# Shaping an antibody against a staphylococcal YolD-like protein

The starting design was an antibody Fv set against a YolD-like family protein from Staphylococcus. Both structures and outcomes here come from a prediction model, so real binding may differ.

Target: MPEQHEILNQYIKDQDKIDMPLLSDEQLQEINEKVSHKIRHHVIADVSYWKNGYILSIQCYINKVDEFGGTMLITNENGKDSLKIPLSNIISVE

Starting Fv: VH: EVQLVESGGGLVQPGGSLRLSCAASGFTDIIGSMHWVRQAPGKGLEWVGWIDLGDGDTDYADSVKGRFTISADTSKNTAYLQMNSLRAEDTAVYYCARLILLRGYWGQGTLVTVSS VL: DIQMTQSPSSLSASVGDRVTITCRASQDINDLLAWYQQKPGKAPKLLIYSASILHSGVPSRFSGSGSGTDFTLTISSLQPEDFATYYCQQLFNSHWTFGQGTKVEIK

Here is the predicted structure of the unmutated complex.
């Protein structure tokens, strides 16, 4: 079965919305290194990102980074079920 | 911490050549791009060119196309700006810059003065 | 190339003033816009990325807004350390372009 691009459903009530978390330079560098590693080795990642006031998590494969469009392309293992995540909204990559 | 350090600036005569380096420290993998931006004394910021660190693709501002060449040695986390046929209007502080998840990081700059 | 038109080119203000700087792109750049602060002899320092998101360590008196073609940087209560030149930058493509800058001077 292909990995789901977005595991969490929006079940958090609207009054619980949060702003995009601030990330330190060290956190940003760690994400950059992890993204590079996940792409280069084609291994599964746990990506957390902010969307519309909520933090969402998804287990996925990272296909590429598009700096011009400001997005990261994630997919299942076979390169299907693609989703674009805004680079500005990425919180962690494990 | 991410740091970019430019070097190689100096005084050069018109028609001369100079090679700038931009060393990246504080990370071991490079994906994305590296940009050169310059600022003439008392003037604004002017993009010079870029290199895609993944495939080596480059592009340049019209003002420098054909005279400047950008390259990178990813094993050293270093980008280069080879400047040939220098003119007085190339006098500027030259910065290297990159994005990490859309956040711009800049080096301290290196001064290039083109004067007779 | 995407033209970035920044306004005003300079302004004079007092400590405590609200300052507004605008930037217009010649085409839709979504929210792919950054604001930088530059002091004499220093490299540009990131304030705002993705049009409205405050960079870590930047005081909350700075804010950004807009999308598409029209963008605004606001300083809600100007402080002595905020006298500098401010630039907008589009990140929509690899040919980075900058506004011409806005010099904020003490009145």
């Amino acid at each position: 079965m292909p990995e789901q691009h977005e595991i969490l459903n929006q079940y958090i009530k609207d009054q619980d919305k949060i702003d995009m978390p601030l990330l330190s330079d060290e956190q940003l560098q760690e994400i950059n290194e992890k993204v590079s590693h996940k792409i280069r080795h084609h291994v599964i990642a746990d990506v957390s990102y902010w969307k519309n006031g909520y933090i969402l998590s998804i287990q996925c494969y990272i296909n590429k980074v598009d700096e011009f469009g400001g997005t990261m392309l994630i997919t299942n293992e076979n390169g299907k079920d693609s989703l674009k995540i805004p680079l500005s909204n990425i919180i962690s990559v494990e | 911490e991410v740091q970019l350090v430019e070097s190689g600036g100096g005084l050069v005569q018109p028609g001369g050549s100079l090679r700038l380096s931009c060393a990246a420290s504080g990370f071991t993998d490079i994906i994305g791009s590296m940009h050169w931006v310059r600022q003439a004394p008392g003037k604004g910021l002017e993009w010079v060119g870029w290199i895609d660190l993944g495939d080596g693709d480059t592009d340049y501002a019209d003002s420098v196309k054909g005279r400047f060449t950008i390259s990178a040695d990813t094993s050293k986390n270093t980008a280069y700006l080879q400047m040939n046929s220098l003119r007085a209007e190339d006098t500027a502080v030259y910065y290297c810059a990159r994005l990490i998840l859309l956040r711009g990081y800049w080096g301290q700059g290196t001064l290039v003065t083109v004067s007779s | 190339d995407i033209q970035m038109t920044q306004s005003p080119s300079s302004l004079s203000a007092s400590v405590g003033d609200r300052v507004t700087i605008t930037c217009r792109a010649s085409q839709d750049i979504n929210d792919l816009l950054a604001w930088y602060q530059q002091k004499p002899g220093k490299a540009p320092k990131l304030l705002i990325y993705s049009a409205s998101i405050l960079h870590s360590g930047v005081p909350s008196r700075f804010s950004g807004s807009g999308s598409g073609t029209d963008f605004t940087l606001t300083i809600s209560s100007l402080q002595p350390e905020d006298f500098a030149t401010y630039y907008c930058q589009q990140l929509f493509n690899s040919h980075w372009t900058f506004g011409q800058g806005t010099k904020v001077e003490i009145k």

Numbering runs sequentially along each chain. Heavy-chain CDR-H3 lay against target L28, I31 and L87, with Y105 hydrogen-bonded to target D25. In CDR-H1, I31 met target V35 and V65, D29 formed a salt bridge with target R40, and S33 hydrogen-bonded to target E67. The light chain reached target F68, G69 and S88.

Each step was compared with the template, the best design up to that point.

## 1. Heavy-chain G32→A, light-chain Y49→L

Predicted affinity was much lower with these substitutions, and the model could not place the antibody reliably. CDR-H1 G32 had grazed target E67, while framework Y49 rested on target S88. A methyl group may have crowded the loop, or leucine may have replaced the flat ring poorly.

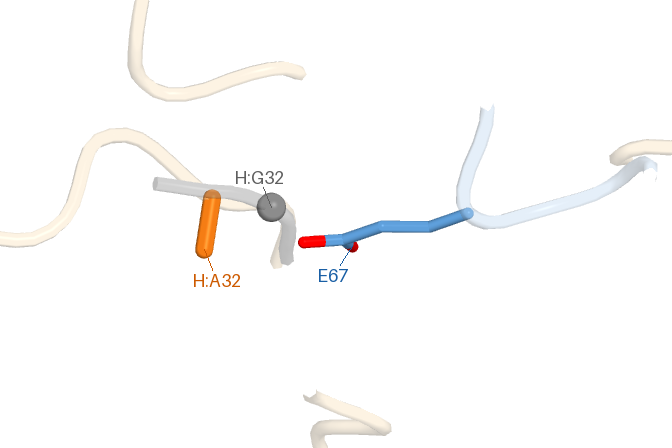
Heavy-chain G32→A near target E67, with the old side chain gray, the new one orange and target residues blue. Here and below, any dashes link polar atoms that lie close in one sampled model; the discussion ignores those that don't recur across predictions.

## 2. Heavy-chain I31→T, light-chain L32→T

The modelled interaction got weaker, and the binding position became uncertain. Heavy-chain I31 had covered target V35 and V65, and CDR-L1 L32 had met target G69. Threonine is smaller and more polar than either, so lost nonpolar contact is a plausible cause.

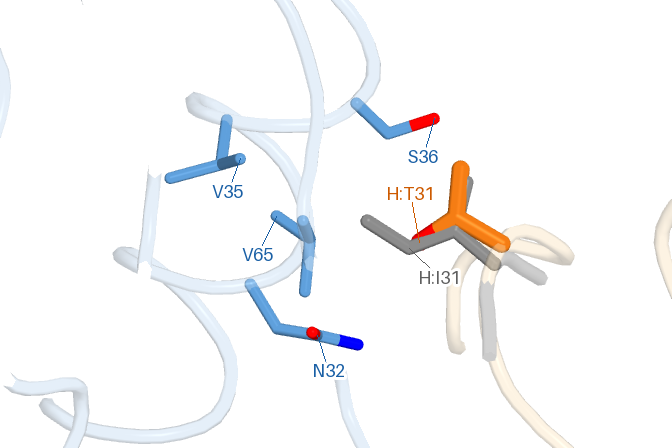
Heavy-chain I31→T with target N32, V35, S36 and V65.

## 3. Heavy-chain G32→Y, heavy-chain L102→F

This pair was predicted to be very harmful. G32 had sat at the edge of target E67, and CDR-H3 L102 against target G70, L87 and S88. Either new ring might have been too bulky, but no dependable complex emerged to show which.

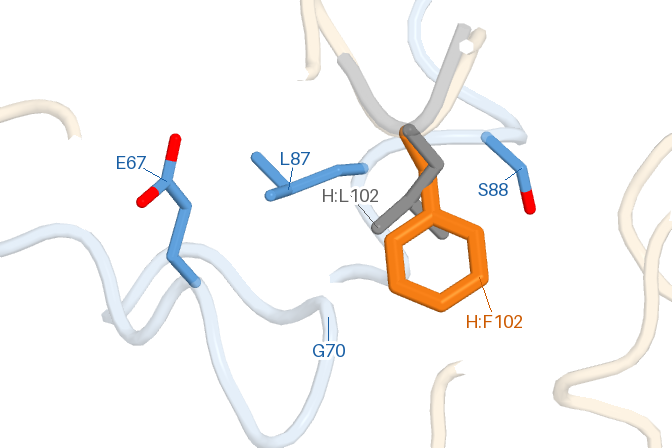
Heavy-chain L102→F with target E67, G70, L87 and S88.

## 4. Heavy-chain L102→A, light-chain N93→F

Predicted affinity fell. Heavy-chain A102 still reached target S88 but gave up G70 and L87, while CDR-L3 F93 only brushed target F68, as asparagine had. The shortened heavy-chain residue is the likelier cause, though it was not tested alone.

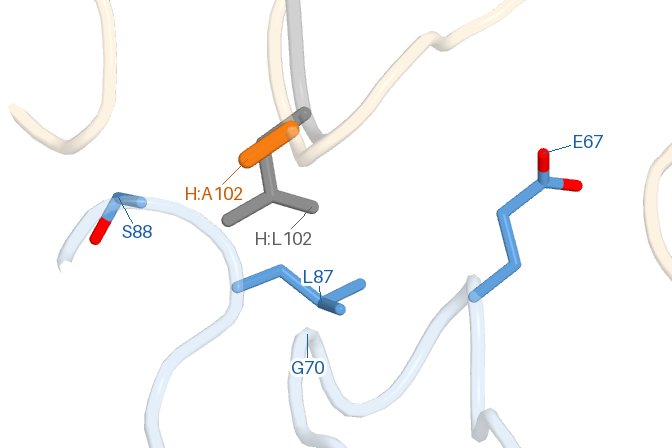
Heavy-chain L102→A with target E67, G70, L87 and S88.

## 5. Heavy-chain F27→Y, heavy-chain S33→R

Together, these CDR-H1 substitutions left predicted affinity about level. Y27 settled against target Q29, which phenylalanine had hardly reached. R33 lost serine's hydrogen bonds to target E67 and leaned on target F68 instead. Gains and losses may have cancelled, and the template stayed unchanged.

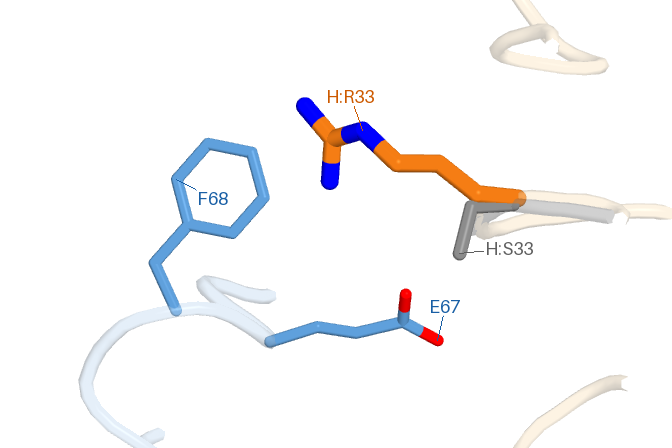
Heavy-chain S33→R beside target E67 and F68.

## 6. Heavy-chain Y105→Q, light-chain Y49→R

Replacing both tyrosines made the modelled interaction far weaker, with no clear docking position. Heavy-chain Y105 had both lain against target D25 and hydrogen-bonded to it, and light-chain Y49 had contacted target S88. Flexible polar side chains may not supply the broad, rigid surface of a ring.

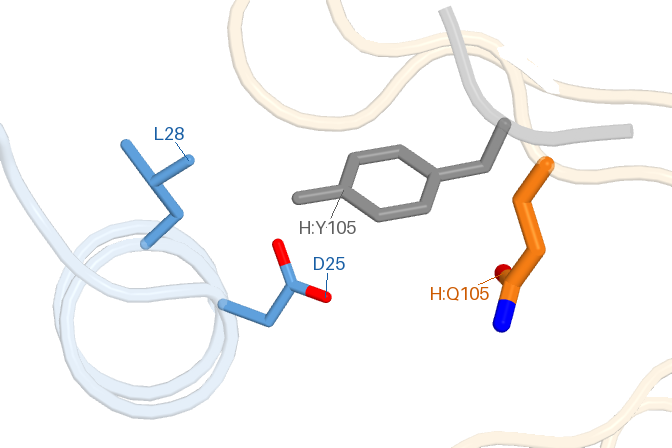
Heavy-chain Y105→Q near target D25 and L28.

## 7. Heavy-chain L102→R

On its own, this substitution sharply lowered predicted affinity. Leucine's fit against target G70, L87 and S88 gave way to an unresolved complex, suggesting that a long, charged side chain suits this partly nonpolar spot badly. Phenylalanine and alanine had also fared poorly here, albeit in pairs.

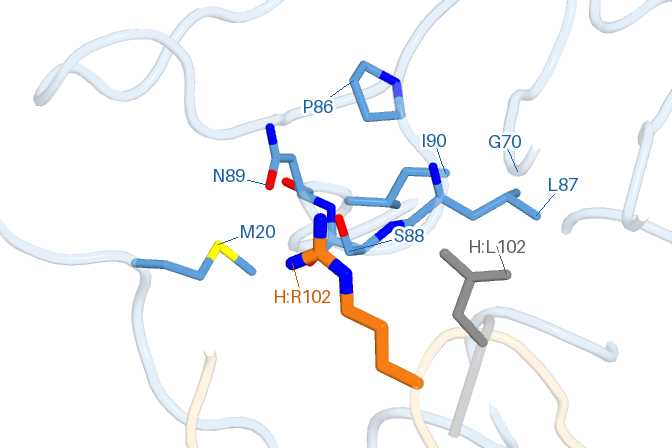
Heavy-chain L102→R laid onto the template's pose, among target residues including G70, L87 and S88.

## 8. Heavy-chain I31→F

The modelled interaction got much stronger. Phenylalanine kept isoleucine's contacts with target V35 and V65 and added N32 and S36. The ring apparently covered more of the target helix while still reaching the strand that carries V65. This design became the template.

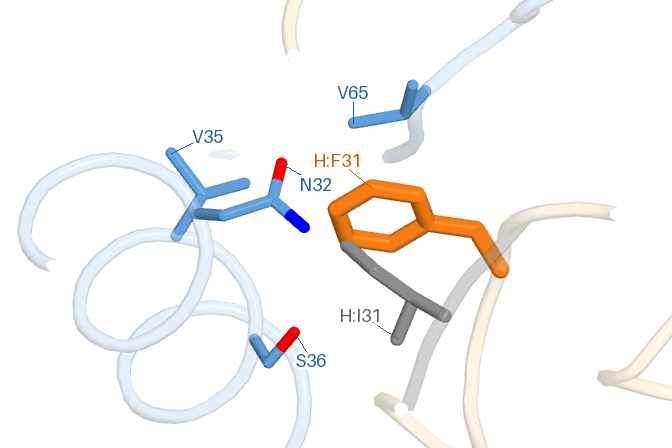
Heavy-chain I31→F with target N32, V35, S36 and V65.

## 9. Light-chain H55→K, light-chain N93→T

These substitutions were predicted to be helpful, and both were carried forward. In CDR-L2, H55 had only skimmed target L22, whereas K55 formed a salt bridge with target D25. T93 remained marginal to target F68. The new charge pair is the natural explanation, although the two effects were not separated.

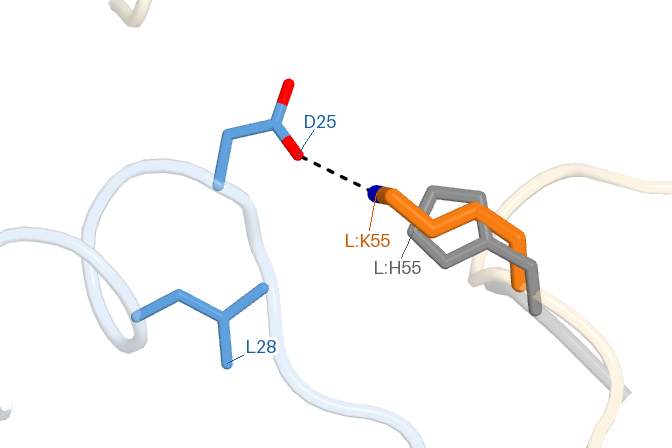
Light-chain H55→K near target D25 and L28.

## 10. Light-chain L32→F, light-chain T93→P

Predicted affinity dropped steeply. Light-chain L32 had lightly touched target F68, G69 and G70, and its replacement pressed against G70. P93 lost threonine's faint contact with target F68, which neighbouring F92 now engaged. These contacts do not explain the drop, though proline may have strained CDR-L3.

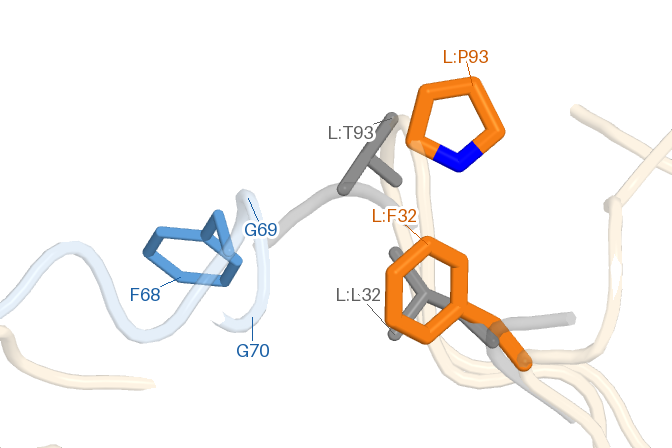
Light-chain L32→F and T93→P with target F68, G69 and G70.

## 11. Heavy-chain G104→A, light-chain F92→R

With this pair, predicted affinity was higher, and both substitutions entered the template. Heavy-chain position 104 had no lasting target contact before or after, and light-chain R92 just grazed target F68, as phenylalanine had. Light-chain S50 even lost its hydrogen bond to target S88. The contacts leave the gain unexplained; alanine might have steadied CDR-H3.

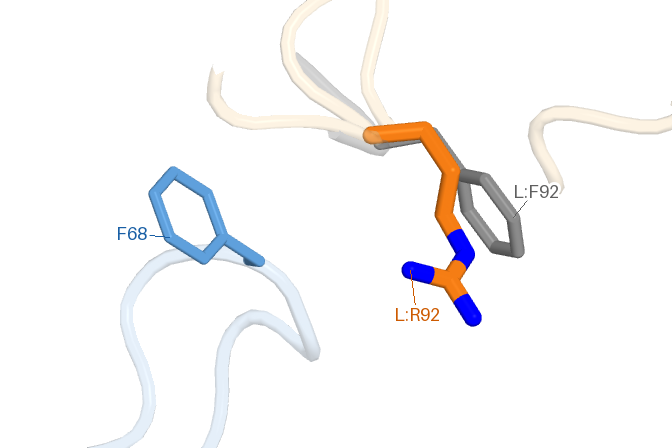
Light-chain F92→R near target F68.

## 12. Heavy-chain I30→D

This CDR-H1 change was predicted to be very harmful. I30 had lain against target I39 and R40; aspartate traded that for a salt bridge with R40. Heavy-chain S33 gained a backbone hydrogen bond to target E67, but heavy-chain V2, S25 and T28 lost contacts with target D25, Q29 and S36, respectively. The charge pair seemingly could not make up for lost nonpolar contact and a shifted loop.

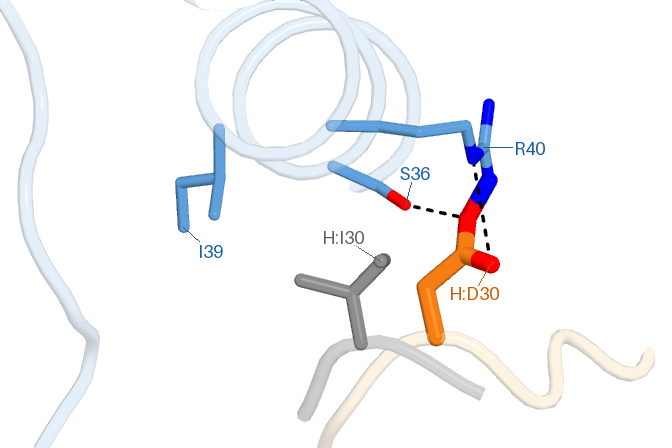
Heavy-chain I30→D with target S36, I39 and R40.

## 13. Heavy-chain G32→K, light-chain S50→L

The modelled interaction weakened greatly, and no trustworthy arrangement was found. Heavy-chain G32 and CDR-L2 S50 had only slight contact with target E67 and S88, respectively. Alanine, tyrosine and lysine at heavy-chain 32 had now all accompanied large losses. That hints at a need for glycine's small size or flexibility, but each came with a second substitution.

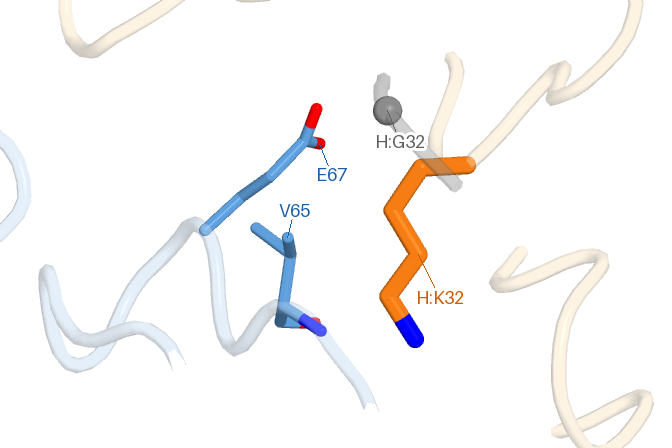
Heavy-chain G32→K near target V65 and E67.

## 14. Heavy-chain L101→N

Predicted affinity was far lower after this single CDR-H3 substitution. Leucine had nestled against target L28 and I31, and with asparagine the model no longer settled on a placement. A polar amide probably matches those hydrocarbon side chains poorly, despite its similar size.

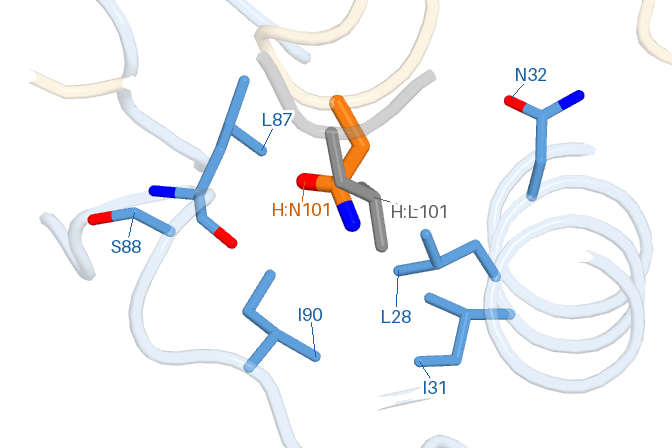
Heavy-chain L101→N among target residues including L28, I31 and L87.

## 15. Heavy-chain F31→L

Leucine here made the modelled interaction much weaker. It retained target V35, S36 and V65 but missed N32 and I39, which the ring had reached in this template. The heavy-chain V2, S25 and T28 contacts lost in step 12 disappeared again. Since isoleucine also trailed phenylalanine, being nonpolar seems insufficient without the ring's breadth.

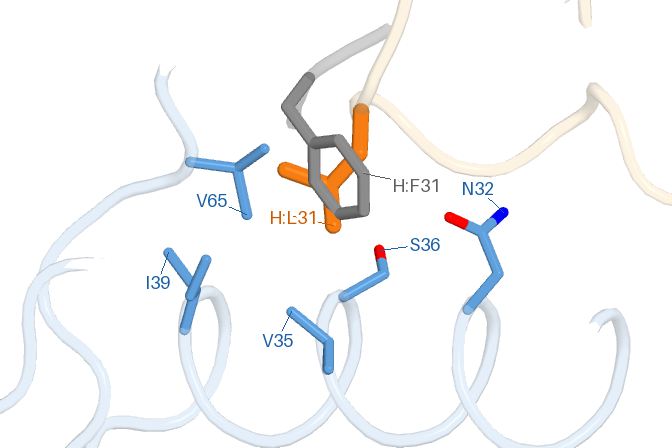
Heavy-chain F31→L with target N32, V35, S36, I39 and V65.

## The final design

The best design came from step 11, carrying heavy-chain I31→F and G104→A with light-chain H55→K, F92→R and N93→T. Its predicted affinity was far higher than the starting design's, and its interface was modelled with confidence.

Final Fv: VH: EVQLVESGGGLVQPGGSLRLSCAASGFTDIFGSMHWVRQAPGKGLEWVGWIDLGDGDTDYADSVKGRFTISADTSKNTAYLQMNSLRAEDTAVYYCARLILLRAYWGQGTLVTVSS VL: DIQMTQSPSSLSASVGDRVTITCRASQDINDLLAWYQQKPGKAPKLLIYSASILKSGVPSRFSGSGSGTDFTLTISSLQPEDFATYYCQQLRTSHWTFGQGTKVEIK

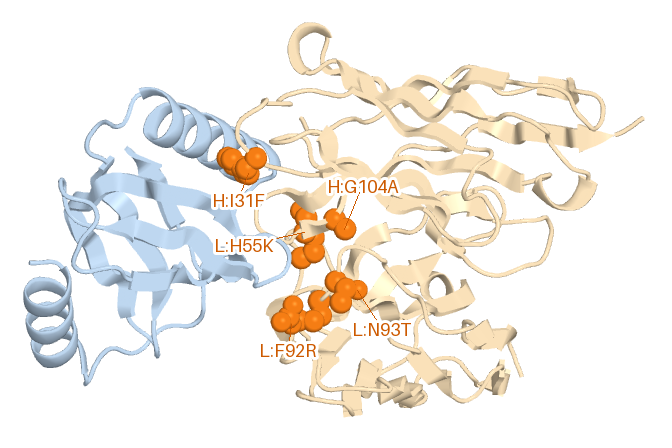
The final complex, with the target pale blue, the antibody pale orange and side chains that differ from the start as orange spheres.

## What this target wants

The predictions favor nonpolar heavy-chain residues along the target's helical surface: an aromatic ring at 31 spanning target N32, V35, S36, I39 and V65, isoleucine at 30 against target I39 and R40, and leucine at 101 against target L28 and I31. Leucine at heavy-chain 102 suits the neighbouring target G70, L87 and S88.

Around that core, the best model pairs heavy-chain D29 with target R40, and both light-chain K55 and heavy-chain Y105 with target D25. Paired substitutions give more tentative support for keeping heavy-chain G32 and light-chain L32 and Y49.

The predictions argue against a smaller residue at heavy-chain 31 and against polar or charged residues at heavy-chain 30, 101 or 102, even when the exchange creates a salt bridge.